The target is PTS sugar transporter subunit IIA from Mesorhizobium.

Target sequence: MISPILEEEDISLDLVTKGKQSALSKIGIRIARRGGLDEQVVLRGLFDRERLGSTGIGHGVAIPHALLDTISSPLALLTRLAQPVDFDGPDDDPVDLIYAVLWPRSATSAFLPVLSRTCRLLRAPEVRERIRQAASADEVLAILDTDPIAGSSTNSHASAVGRGSVMPKEYSDA

Starting minibinder: SEEDEELFVRLIFGDPVYGANPEGGRELLKLVARHNRAENDPEERAKVERELRALEKKYPEFAKDVEAAIAAN

Predicted starting complex, target first:
Amino acid sequence: MISPILEEEDISLDLVTKGKQSALSKIGIRIARRGGLDEQVVLRGLFDRERLGSTGIGHGVAIPHALLDTISSPLALLTRLAQPVDFDGPDDDPVDLIYAVLWPRSATSAFLPVLSRTCRLLRAPEVRERIRQAASADEVLAILDTDPIAGSSTNSHASAVGRGSVMPKEYSDA
Amino acid sequence: SEEDEELFVRLIFGDPVYGANPEGGRELLKLVARHNRAENDPEERAKVERELRALEKKYPEFAKDVEAAIAAN
């Protein structure tokens, strides 16, 4: 299963925007540049999806996304806004956390489980609070580690413990 | 939770790929969310996987989605 891999440059903290359209435009331009993509193609994809209905998932979080023909692997960008913006989401909370995703149209079946995990992750109150309080992109990356599922705090904790005891690295490929 | 499942359905439902079969698409999206939530509940995971296979038989156009969901442990 393919999944986006975030790097420090994929985390934007305290982005200043004037509202939903400004936020999506700035995020779309940045993710397009990160992927070497045509900015107009990316912006059209994000706005076309958003026009069908808000990608807000409540509690100040949105997951704007687009399925594109011009990529072969997914791209993602996490943005914390300096000021929350109205996003027409399922509650009345303005959005300050935006996880934007570009997904290859050729691999749409893998999109659902990845986006489901991302949605669960960002719906966890502890995860949102830690991201909101983070001082650096590295801190956000640690919170967003794609192996642990933040929405399963009881089970993510168990997974993290199990991961810490992986030691047989002396295996040789025969 | 069930609320998280409904929000996931809402997030994806507008996408044209799943909107061509709204009843089947909604069912698929709920099962995907349940499967993800059941990662540490083997009995529930097995139940959801059986429902996913039944959905695949009912709507063969979702075969790749079902396979990807089951593989995503």

All structures and binding outcomes here come from computational predictions of the interface, not from measurements.

The first step, D65L in binder helix 5, is predicted to impair binding severely. The aspartate only grazes target S109 and L112, yet with leucine in its place the binder cannot be positioned reliably. Such light contacts do not explain so large an effect. The starting design remains the reference, the best design so far and the one on which each replacement is made.

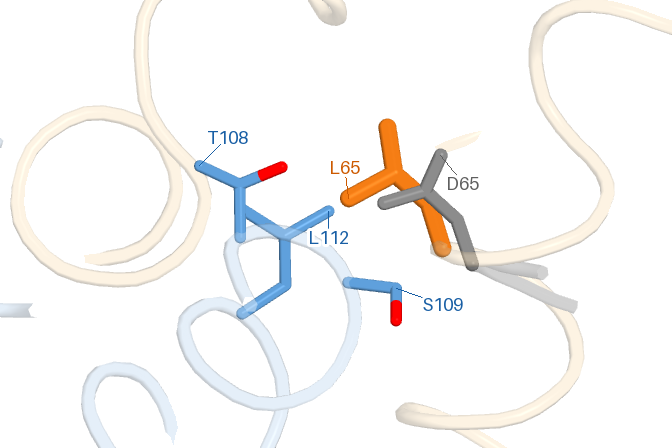
D65L is laid onto the earlier pose near target T108, S109 and L112, with the old side chain gray, the new one orange and target residues blue. The close-ups each come from a single predicted structure, whose polar contacts are dashed; some don't hold up in repeat predictions, and the text doesn't count them.

With L7I in helix 1, predicted affinity increases. The leucine rests against target P90 and R123, and isoleucine keeps both while also reaching target I57. Branching closer to the backbone may fit this patch better without giving up hydrophobic character. Elsewhere, binder P16 and Y18 pick up target L52 and F111, respectively, while binder L11 loses target L115. The L7I variant becomes the reference.

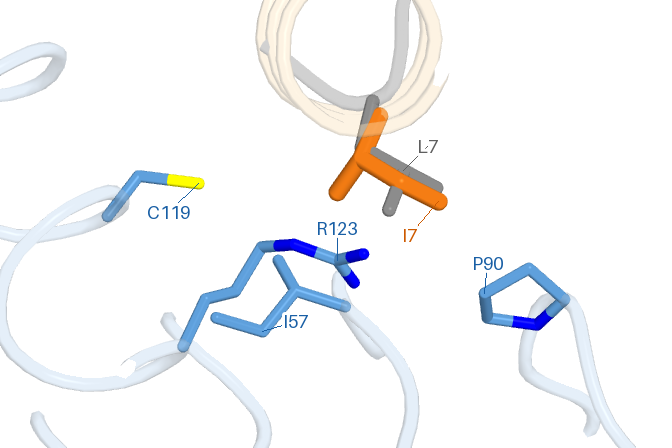
L7I is shown with target I57, P90, C119 and R123.

V32Y, in helix 3, is predicted to be highly damaging. The valine sits against target L112, whereas the tyrosine variant has no dependable placement on the target. A long aromatic side chain may be too bulky for a space that suits valine, though there is no trustworthy structure to confirm this. The reference keeps V32.

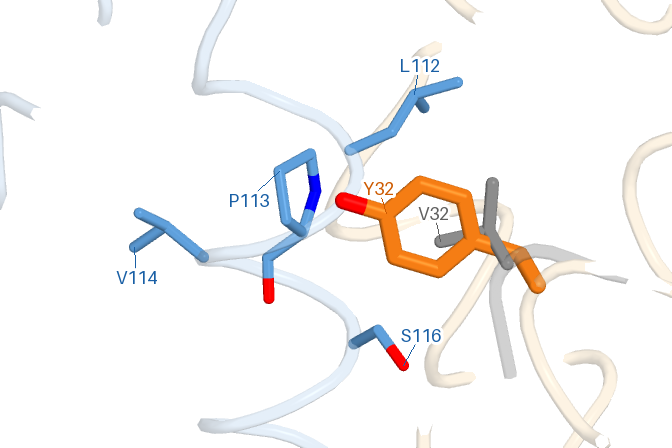
V32Y is overlaid on the earlier pose beside target L112, P113, V114 and S116.

The replacement F8Y in helix 1 sharply decreases predicted affinity. The phenylalanine lies against target L112, L115 and S116. Tyrosine still meets L115 and S116, but trades the packing on L112 for a hydrogen bond to its backbone. Binder L11 regains target L115 and binder D65 settles against target S109, while binder Y18 loses target F111. The new hydrogen bond may not repay the cost of taking a hydroxyl out of water and fitting it into a largely nonpolar spot. F8 stays.

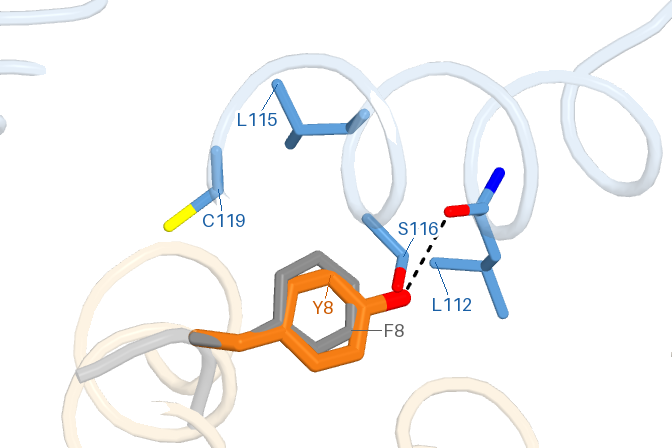
F8Y appears among target L112, L115, S116 and C119.

I12G, at the end of helix 1, is predicted to improve binding. The isoleucine contacts target F111, L112 and L115, whereas glycine makes no lasting contact. Binder L11 now reaches target L115, while binder Y18 and D65 lose target F111 and L112, respectively. These contacts do not readily explain the gain, although removing the side chain might relieve crowding or let the backbone turn more easily. The reference now carries L7I/I12G.

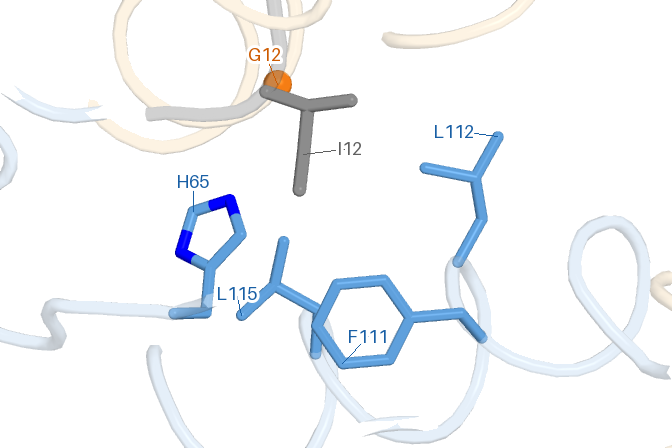
I12G is shown near target H65, F111, L112 and L115.

The next step, N36D in helix 3, is predicted to be advantageous. The asparagine lies against target S116, R117 and R120 and forms a hydrogen bond with R120. Aspartate stays against S116 and R117, hydrogen-bonds to S116 and makes salt bridges with both arginines. The likely benefit is a negative charge beside a positive patch, added with almost no change in size. N36D is carried forward, giving L7I/I12G/N36D.

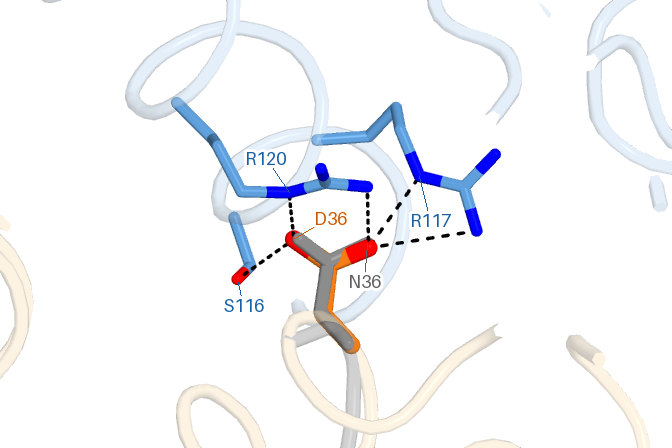
N36D is drawn with target S116, R117 and R120, with the old binder laid onto the new pose.

Predicted affinity decreases greatly with L11A in helix 1. The leucine nestles among target T55, I57, I63, H65, L115 and C119 and has a backbone hydrogen bond with target R49. Alanine retains only that bond. The binder also shifts on the target, and its F8 loses target L112. A methyl group appears too small to fill this mostly hydrophobic pocket, and the reference is unchanged.

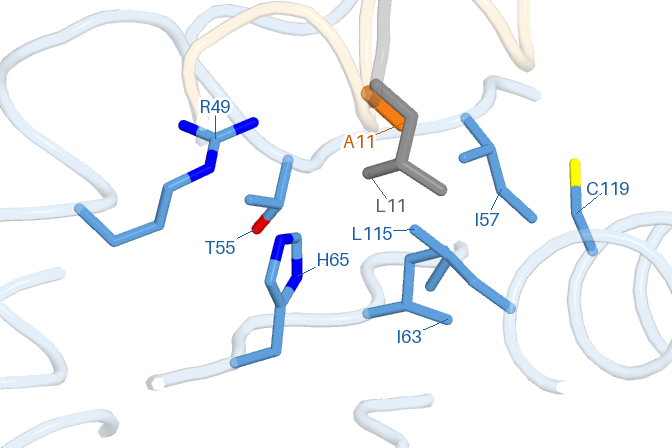
L11A is shown with target R49, T55, I57, I63, H65, L115 and C119.

I7R, also in helix 1, is predicted to impair binding. Of the isoleucine's packing against target I57, P90 and R123, arginine preserves only that with P90, adding a hydrogen bond to the I57 backbone and a salt bridge with target D91. Binder E3 loses its salt bridge with target R123, and binder F8 and L11 lose target L112 and C119, respectively, although binder D36 gains packing against target R120. The new polar contacts seem a poor exchange for a compact hydrophobic fit, so I7 is retained.

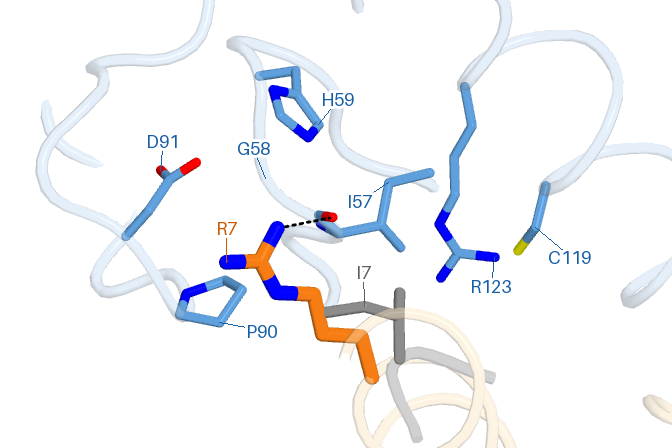
I7R appears with nearby target residues, including I57, P90, D91 and R123.

L11W is predicted to be very damaging. Tryptophan keeps the backbone hydrogen bond with target R49 and most of the leucine's pocket contacts, losing target C119 and adding a hydrogen bond to the backbone of target T55. The contacts alone hardly account for the size of the loss. The large, rigid ring may fit the pocket only with strain. Leucine remains in the reference.

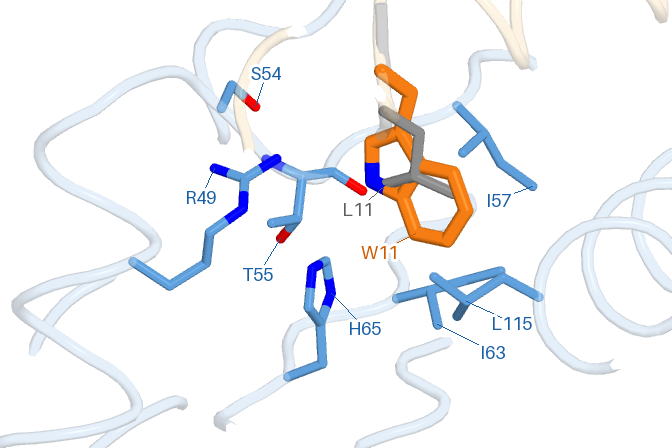
L11W is drawn among target R49, S54, T55, I57, I63, H65 and L115.

Reversing a charge in helix 1 with R10E brings a steep decrease in predicted affinity. The arginine hydrogen-bonds to the backbone of target G56 and D88 and lies along target G89 and P90. The glutamate variant yields no reliable bound arrangement. Its side chain cannot donate hydrogen bonds to backbone carbonyls and may be repelled by the acidic target loop around D88. The replacement is not kept.

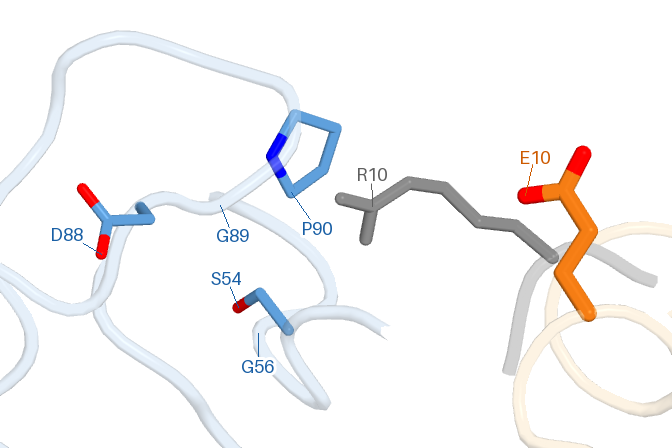
R10E is shown beside target S54, G56, D88, G89 and P90.

In helix 3, A33N is predicted to impair binding heavily. The alanine makes only glancing contact with target S116, and with asparagine the binder's position becomes uncertain. There may be little room here for a larger polar group, but the contacts do not establish a cause. The reference keeps A33.

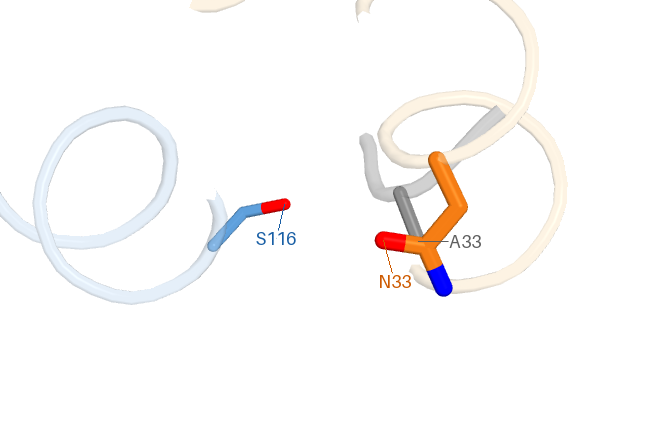
A33N is laid onto the earlier pose next to target S116.

D15E, in the loop after helix 1, leaves predicted affinity essentially unchanged. The aspartate just brushes target R49, and glutamate finds no stable partner. Elsewhere, binder D36 gains packing against target R120, while binder D4 loses its packing against target R123. Neither acidic side chain seems to contribute much at position 15, and the reference stays as it is.

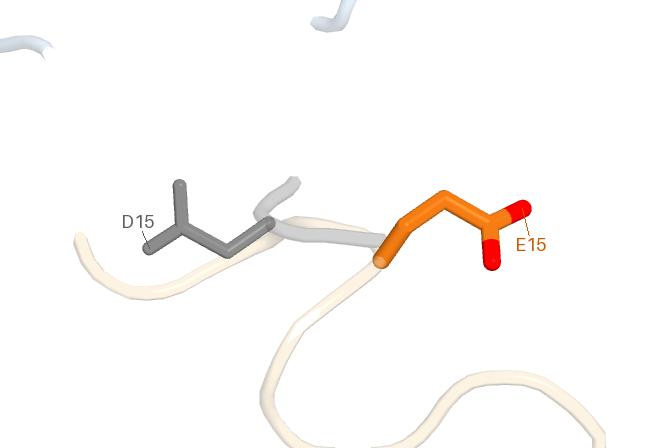
D15E is shown with the old binder laid onto the new pose and no target residue near enough to draw.

A72W, near the binder's C terminus, is predicted to be tolerated, with no clear gain or loss. The alanine touches target P113. Tryptophan extends this to target M1, V114 and V166, and the binder shifts its position. The added contact may be too peripheral to matter, or the shift may offset it. This replacement is not carried forward.

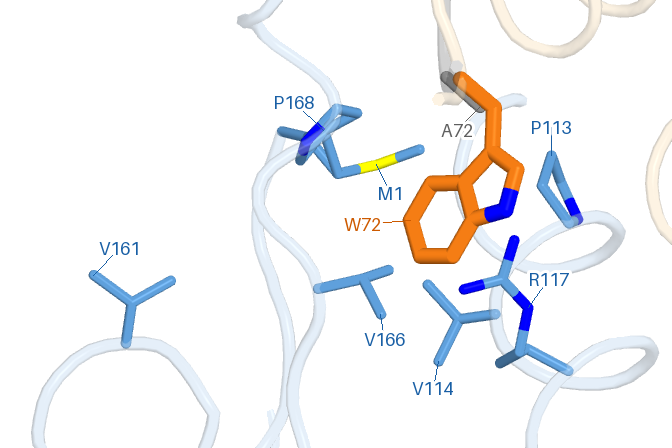
A72W appears with surrounding target residues, including M1, P113, V114 and V166.

The step to L11N causes a large decrease in predicted affinity. Asparagine holds the backbone hydrogen bond with target R49 and still touches target T55, but gives up I57, I63, H65, L115 and C119 in the target's pocket. It is close to leucine in size but polar. Taken with alanine and tryptophan, this suggests that the pocket needs both hydrophobic character and a suitable shape. L11 stays.

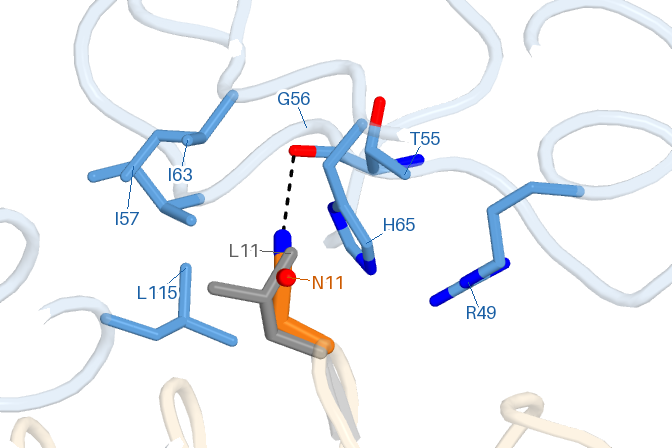
L11N is shown with target R49, T55, G56, I57, I63, H65 and L115.

The loop replacement D15M is predicted to improve binding. Where aspartate scarcely reaches target R49, methionine lies against target L67, F111 and L112. Backbone hydrogen bonds appear between binder R10 and target R49 and between binder L11 and target H65. Binder F13 takes over from binder P16 against target L52, while binder D4 and F8 lose packing with target R123 and L112, respectively. A flexible nonpolar side chain probably exploits a hydrophobic patch that neither aspartate nor glutamate can use. D15M joins the reference.

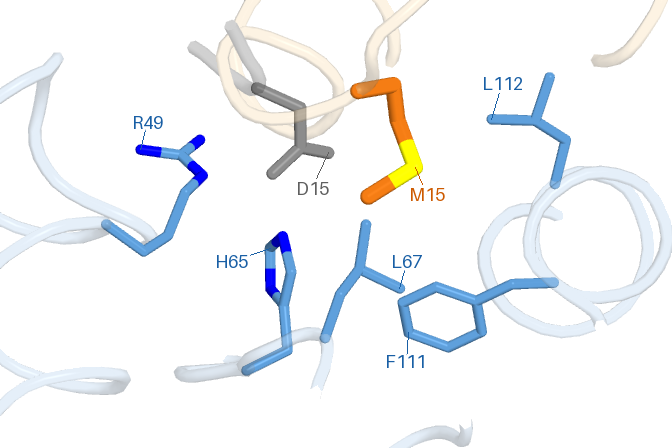
D15M is drawn with target R49, H65, L67, F111 and L112.

K64L, in helix 5, is predicted to be about neutral. Lysine and leucine alike only skim target S109. Elsewhere, binder R37 comes to rest against target R120, and binder D36 loses its backbone hydrogen bond with that residue. Position 64 appears too marginal to the interface for this exchange to matter, and the reference retains lysine.

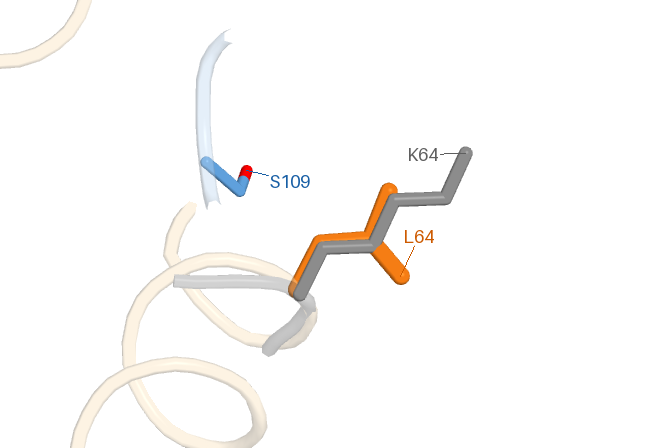
K64L is shown next to target S109.

When R10E is made on the reference that carries D15M, predicted affinity decreases. Here the arginine has a backbone hydrogen bond with target R49 and leans on target P90. Glutamate keeps the bond but loses P90. The penalty is smaller than on the earlier reference, perhaps because binder M15 helps hold the complex in place, but both results suggest that this target loop suits arginine better than an acid. R10 is kept.

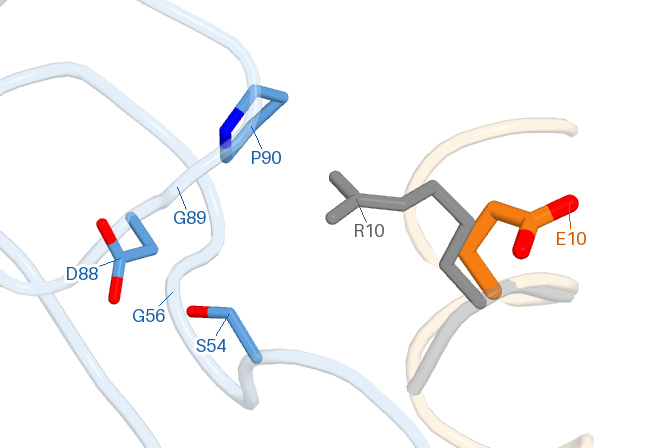
R10E appears alongside target S54, G56, D88, G89 and P90.

The best design of the series is L7I/I12G/D15M/N36D. Its predicted affinity is far higher than that of the starting design, and its interface is modelled with confidence.

Final sequence: SEEDEEIFVRLGFGMPVYGANPEGGRELLKLVARHDRAENDPEERAKVERELRALEKKYPEFAKDVEAAIAAN

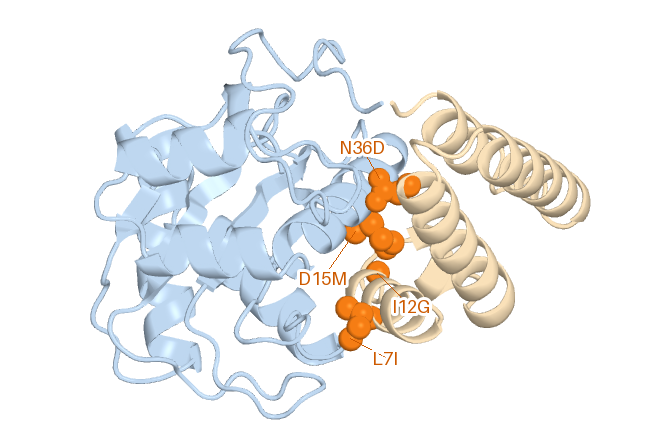
The whole final complex is shown with the target pale blue, the binder pale orange and the side chains that differ from the start as orange spheres.

The predictions favor a binder built around closely fitted hydrophobic side chains. Leucine at binder position 11 fills the target pocket of T55, I57, I63, H65, L115 and C119, and the smaller, larger and polar alternatives tried all fare far worse. Beside it, position 7 favors isoleucine against target I57, P90 and R123, and position 8 favors phenylalanine over tyrosine against target L115 and S116. Methionine at position 15 covers target L67, F111 and L112, while position 12 does better with glycine than with isoleucine.

Around this core, the predictions favor charges that complement the target: aspartate at binder position 36, which joins binder E39 in facing target R117 and R120, and arginine at position 10 beside target P90. They also favor keeping the binder's small V32 and A33 and its D65, which hydrogen-bonds to target S109 in the final complex. The changes to avoid are an acid at position 10, arginine at 7, added bulk at 32 or 33, and leucine at 65. Extra hydrophobic surface at positions 64 and 72 brings no predicted benefit.